Editing a minibinder against a HicB-like antitoxin

The target is the HicB-like antitoxin of toxin-antitoxin system domain-containing protein from Lactobacillaceae.

Target sequence: MKKNILMYPTIFEEITDESGHYYVVSSPNIPGMHTDGATMQEAVEYAVDAIATMLDGEQYPQPDDPTAWTLQANQQVVYVSVDMDAWQAEKMRMRKLQTVRRTITIPEYLNDQAKALKINVSRVATEALERVLNTAK

Starting binder sequence: DIEKRFKRIIKNNPNVPLPTLYGAVKYLVYKYYPDASDEELEELIEESKEIFKELYEEFLKEKKQ

This is the structural model for those sequences.
């Protein structure tokens, strides 16, 4: 789908214990999505990230019908909307800020000329890779 | 403290199989180490699963006393 805005029902469980008051989040719809937050707002924000993390690179499940779920007295259904395109764009933006070191081999005459002209080889390599990747499909 | 989060997940999800809870480990590693490279994250996730498994087994032993 070109539009990757998803909505999944989740279960929010309200807990008070020695750690204080908080919300525990899970969903039968998304096995492995388990998080928590100190407030409802924080728990929803964390649920968005947890859902997106679980689904990134995966086939998106169909949303369940939560009226079929059996809830405890301290549980409620909360629908969480996830814009996967926006999430993936932010993840890619953060990756562009990260660098890694790689050793490459280039012809000696190019290395000598780049040095003489004070060319930033890392920047040139980055720009060339970006160009190639933008045209690759 | 990521171990405190692991313990809270285990405590609050006692009937969820361990392999399923590894999804929460992956998410928490990403959250607690936002500046780590992809390679570092993969290593941290595997190390964290081992720690999580130990905590899970300790939790089960305490329940059985």

All structures and binding effects here are computed, not measured, and may be mistaken.

The first mutant is V16A, in a binder loop where the valine rests against target H34. Predicted affinity is lower than for the starting sequence. The mutant cannot be placed reliably on the target, so its contacts are unknown, but alanine may be too small to cover the histidine ring.

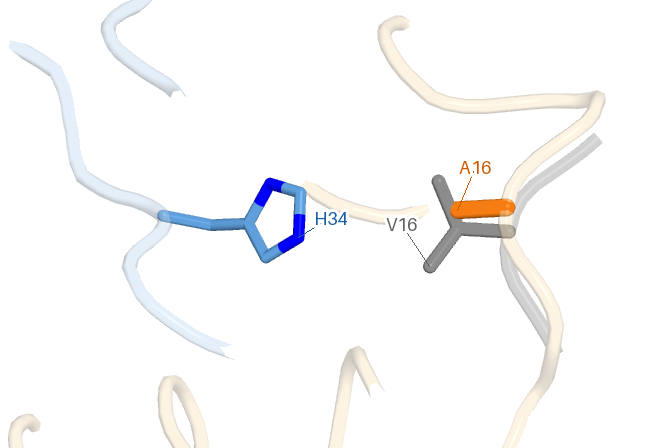
V16A beside target H34, with the old side chain gray, the new one orange and target residues blue. Only one of the repeated predictions is pictured each time, with dashes for its possible hydrogen bonds; the text counts only contacts that most of the models share.

In R5K+D35Q, binder R5 in helix 1 starts with a salt bridge to target D36, while loop residue D35 only grazes target Q98. The pair scores below the parent sequence. Its binding mode is uncertain, and although lysine keeps the positive charge, the cost cannot be assigned to either edit.

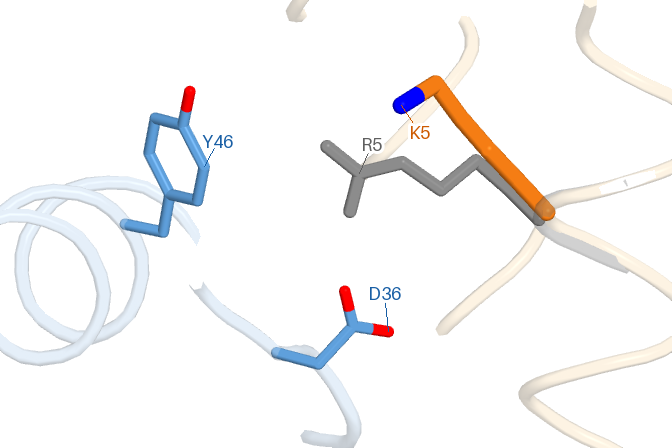
R5K laid onto the parent's pose, with target D36 and Y46.

I9M+Y27A+D38T touches all three binder helices. I9 lies at the fringe of target H34 and D36, Y27 leans on target D49 and A50, and D38 forms a salt bridge with target R95. The mutant is predicted to bind more weakly. No dependable placement emerges; giving up an aromatic ring and a charge pair together could explain the loss.

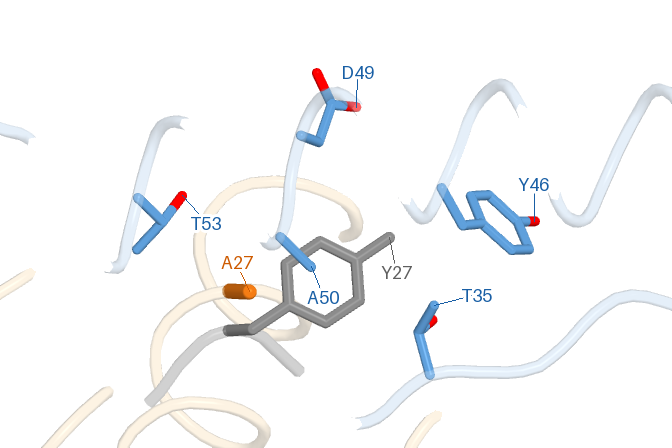
Y27A among target T35, Y46, D49, A50 and T53.

A36I enlarges a binder loop residue that just brushes target Q98. The result is a predicted loss. The model does not settle on a binding mode, and so faint an original contact does little to explain why.

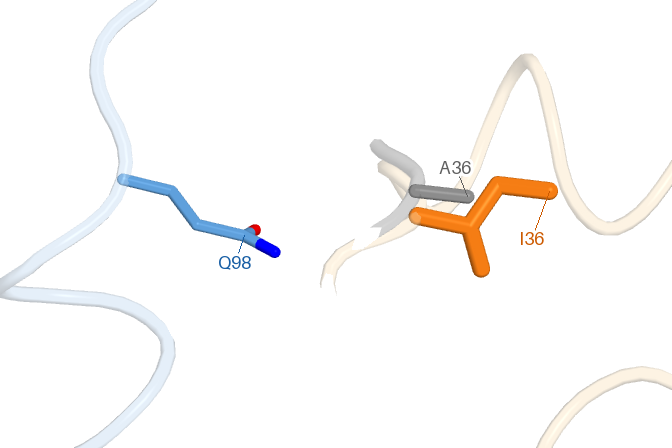
A36I superimposed on the parent's pose, near target Q98.

K31V replaces a lysine in binder helix 2 that lies against target Y46. Predicted affinity is lower, and the mutant's position on the target is unresolved. Valine is short, branched and uncharged, so it probably cannot reach the ring as lysine does.

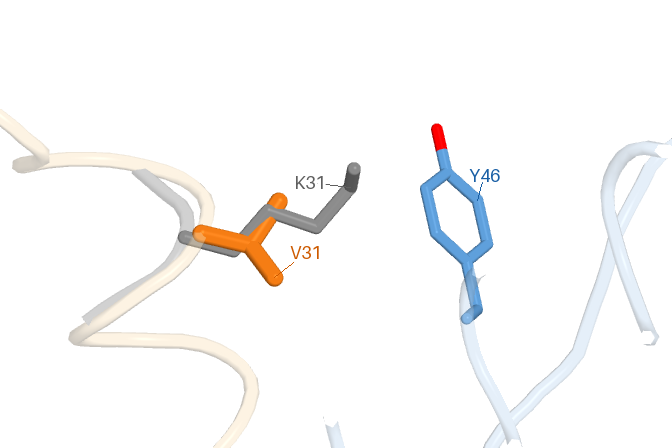
K31V next to target Y46.

Y27N changes the helix 2 tyrosine that leans on target D49 and A50. This mutant scores far above the parent sequence and replaces it. The asparagine hydrogen-bonds to the backbone of target D49 and to T53, and sits against A50 and T53, while binder Y30 gains contact with target W87. A compact amide seems to suit this site by pairing with polar groups while letting the helix settle close to the target.

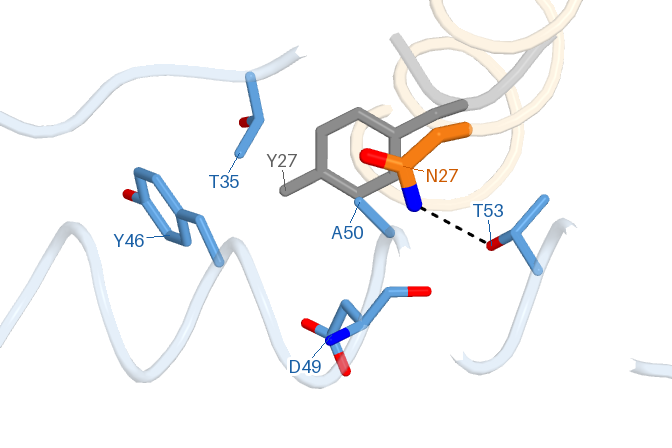
Y27N with target T35, Y46, D49, A50 and T53.

K31R alters the binder lysine lying against target Y46. Predicted affinity is higher, and the edit joins N27 in the parent sequence. Arginine keeps the Y46 contact and adds a hydrogen bond to target T35. Its longer reach and flat guanidinium group probably let it serve both partners at once.

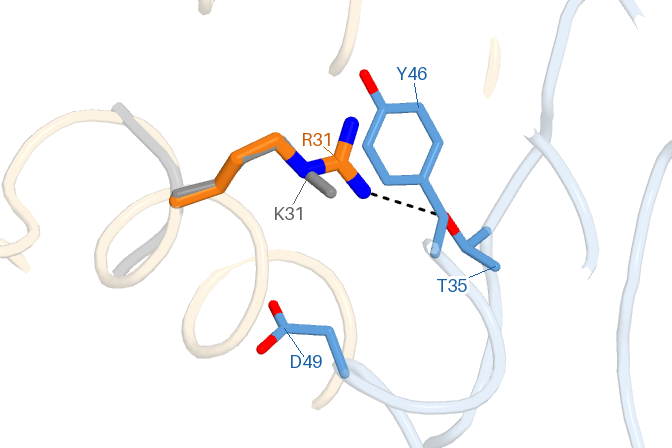
K31R with target T35, Y46 and D49.

In K26M+A36L+D38I, binder K26 starts against target T53, A36 skims target R95 and Q98, and D38 pairs with the charge of R95. The mutant is predicted to bind much more weakly. M26 still meets T53, L36 hardly reaches R95, and I38 touches R95 without a salt bridge. Binder R8, Y30 and P34 also lose packing against target D36, W87 and M94, respectively. The missing charge pair is a plausible cause, though no edit is isolated.

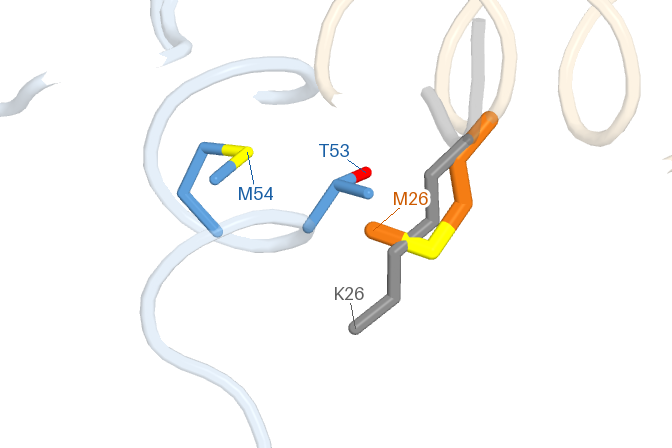
K26M beside target T53 and M54.

R8M+A24R+P34G involves three binder residues in contact with the target. R8 lies along target Y22 and D36 and forms a salt bridge with the latter, A24 sits against target H34 with a backbone-to-backbone hydrogen bond to G32, and P34 rests on target M94. The predicted loss is large. With no trustworthy model of the complex, the lost charge, crowding at position 24 and a looser loop all remain possible reasons.

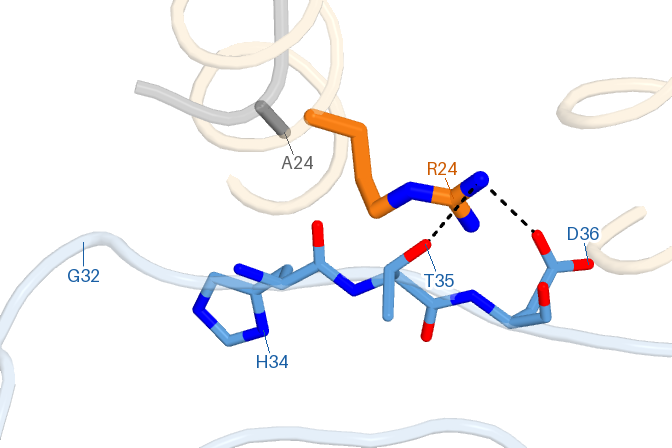
A24R among target G32, H34, T35 and D36.

R8K changes only the binder arginine that spans target Y22 and D36. It scores far below the parent sequence, and its placement is unreliable. Positive charge alone is evidently not enough. The site likely needs the guanidinium group, which can lie against a ring while donating hydrogen bonds in several directions.

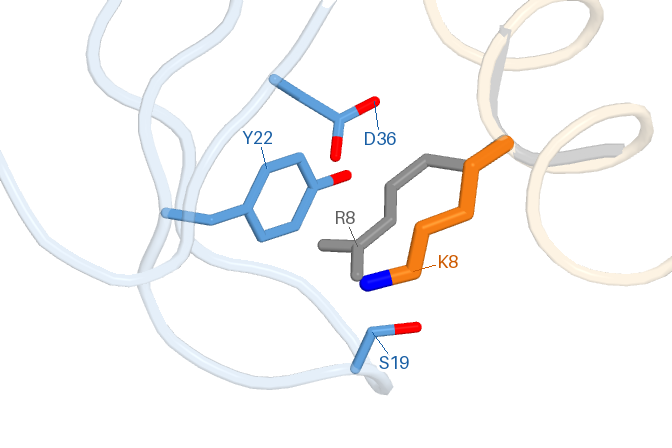
R8K laid onto the parent's pose, with target S19, Y22 and D36.

P14A+D35Y+A36K falls in the binder's loops. P14 has no lasting target contact, D35 grazes target M94, R95 and Q98, and A36 grazes the last two. There is a predicted gain, and all three edits are carried forward. Y35 now lies against target M94, L97 and E130, whereas A14 stays clear of the target and K36 only brushes R95. The added aromatic surface is the most visible explanation, but the other edits may contribute.

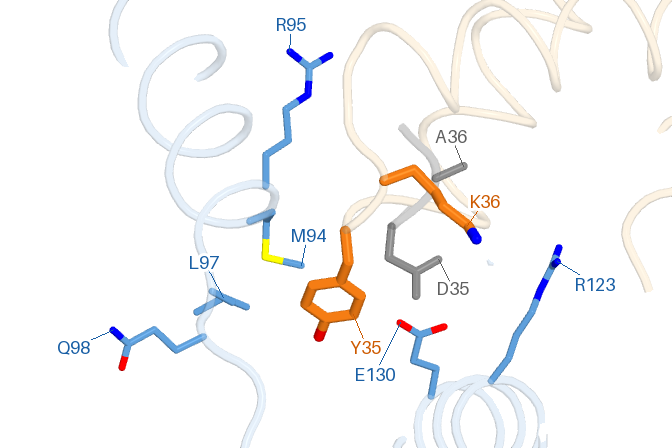
D35Y and A36K with target M94, R95, L97, Q98, R123 and E130.

R5H+Y30H replaces binder R5, salt-bridged to target D36, and Y30, which now contacts target T53, W87 and K91. The mutant is predicted to bind more tightly and becomes the parent sequence. H5 lies against D36 and hydrogen-bonds to it, while H30 keeps T53 and W87 and adds a hydrogen bond to target D49. Binder R8 gains hydrogen bonds to target S19 but loses its packing on D36, N12 meets target I15, and N13 lets go of target H34. Histidine may suit both sites as a small ring that can bond to a carboxylate, though the two effects cannot be separated.

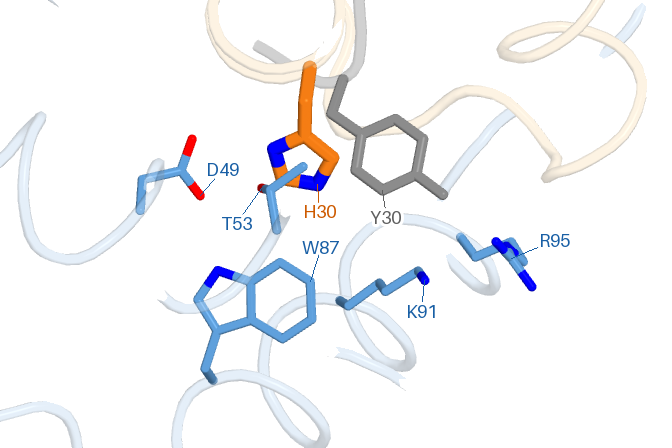
Y30H among target D49, T53, W87, K91 and R95.

The next mutant is N27W+Y35N. In the current model, binder N27 hydrogen-bonds to the backbone of target H34 and A50 and nestles against A50 and M54, while Y35 covers target M94 and Q98. Predicted affinity is much lower. W27 spreads over target T35, Y46, D49 and A50 and hydrogen-bonds to D49, but the backbone bonds are gone. N35 bonds to Q98 and leaves M94. Binder R8 also loses target S19, although N13 regains target H34. Since tyrosine at 27 also scores below asparagine, a bulky ring there is a likely culprit, perhaps alongside the lost M94 contact.

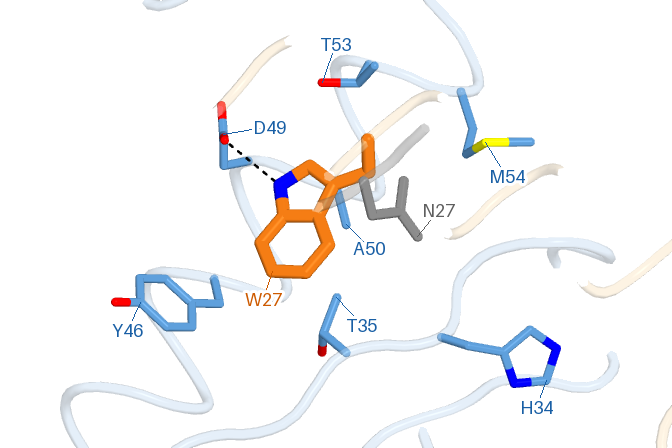
N27W with target H34, T35, Y46, D49, A50, T53 and M54.

R8F replaces the binder arginine that hydrogen-bonds to the side chain and backbone of target S19, lies on Y22 and forms a salt bridge with D36. The outcome is a large predicted loss. Phenylalanine touches Y22 and D36 but makes none of the polar bonds, and binder I9 slips off target H34 and T35. New contacts from binder K11, N12 and N13 do not compensate. As with lysine, supplying only part of arginine's chemistry appears insufficient.

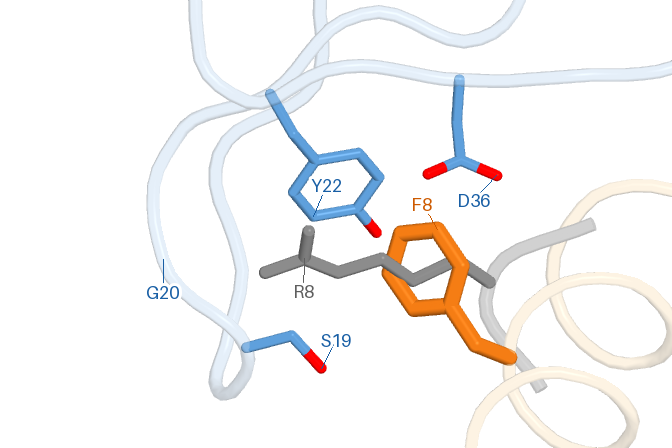
R8F with target S19, G20, Y22 and D36.

In K11F+N13L+T20V, binder K11 starts with salt bridges to target D17 and E18, N13 is at the edge of target V24, S26 and H34, and T20 rests on target P31. The mutant scores below the parent sequence. L13 fits against V24 and H34, but F11 finds no stable partner and V20 only skims P31, G32 and H34. The added nonpolar contact probably fails to repay the lost salt bridges and looser fit at P31.

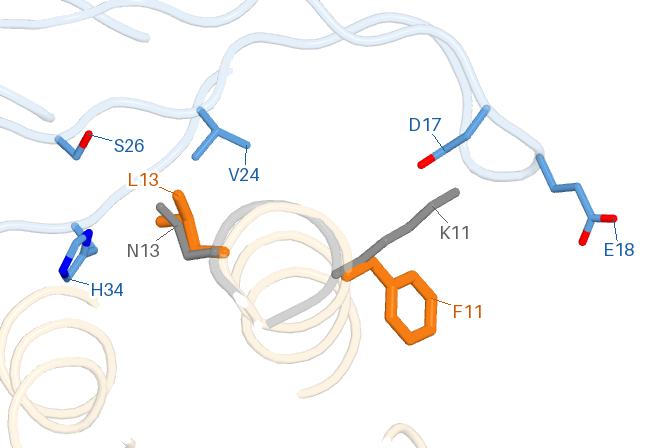
N13L and K11F with target D17, E18, V24, S26 and H34.

R8E+N27A+P34M changes binder R8, which engages target S19, Y22 and D36; N27, bonded to the backbone of target H34 and A50; and P34, which rests on target M94. It is predicted to bind far more weakly, with no clear binding mode. Glutamate would face the like charge of D36, and alanine has no side-chain hydrogen bonds to offer, so either could account for the drop, as could the loop edit.

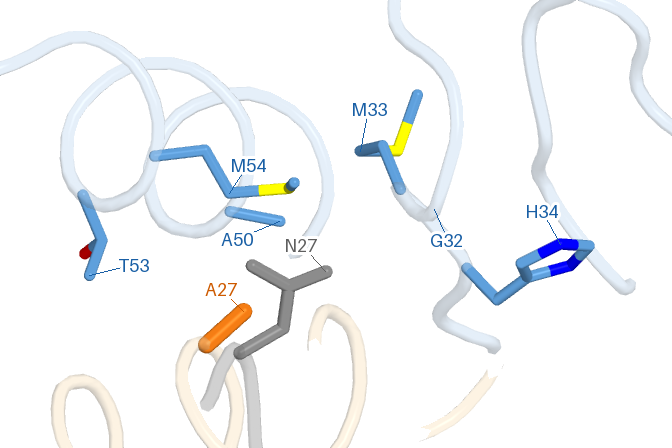
N27A among target G32, M33, H34, A50, T53 and M54.

R31L replaces a binder arginine that now lies on target Y46, forms a salt bridge with target D36 and hydrogen-bonds to its backbone. Predicted affinity is much lower. Leucine touches Y46 and D49 but cannot bond to D36. Taken with the valine and lysine results, this suggests that the position needs a long, positive side chain that also reaches polar partners.

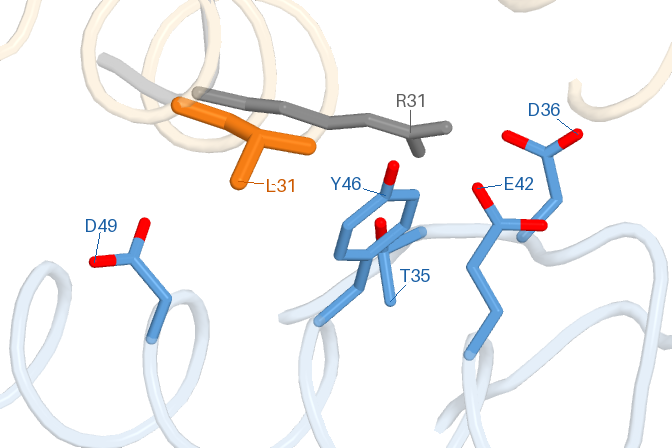
R31L with target T35, D36, E42, Y46 and D49.

The best design is the parent sequence carrying R5H+P14A+Y27N+Y30H+K31R+D35Y+A36K. Its predicted affinity is far higher than that of the starting binder, and its interface is modelled with confidence.

Final binder sequence: DIEKHFKRIIKNNANVPLPTLYGAVKNLVHRYYPYKSDEELEELIEESKEIFKELYEEFLKEKKQ

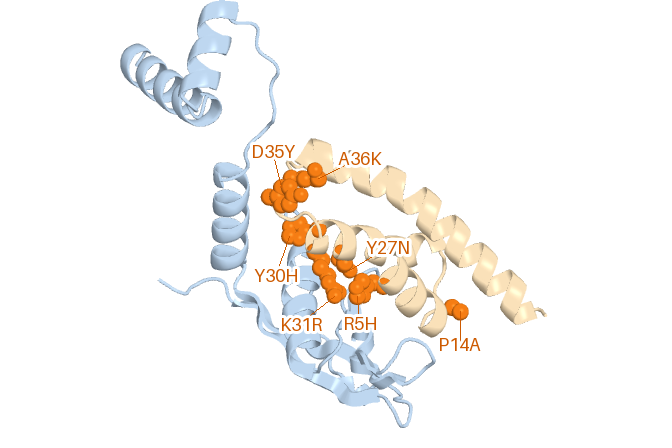
The final complex, with the target pale blue, the binder pale orange and side chains that differ from the start as orange spheres.

For this target, the predictions favor a binder that combines close packing with well-placed polar groups. Single edits give the clearest evidence at three binder positions. Position 8 favors arginine, joining target S19, Y22 and D36. Position 31 favors another, linking Y46 to D36. Position 27 favors a small amide that can hydrogen-bond to the target backbone around A50.

Combined edits give weaker support for histidines at binder positions 5 and 30, facing target D36 and D49, and for tyrosine at 35 over target M94. They also favor keeping binder K11 opposite target D17 and E18, and binder D38 opposite target K91 and R95. Binder I9 and L21 provide nonpolar cover for target H34, and binder T20, K26 and P34 rest on target P31, T53 and M94, respectively.

The predictions argue against lysine or phenylalanine at binder position 8, large rings at 27, alanine at 16 and isoleucine at 36. More broadly, they disfavor trading the interface's salt bridges for hydrophobic side chains, even where the replacement still touches the target.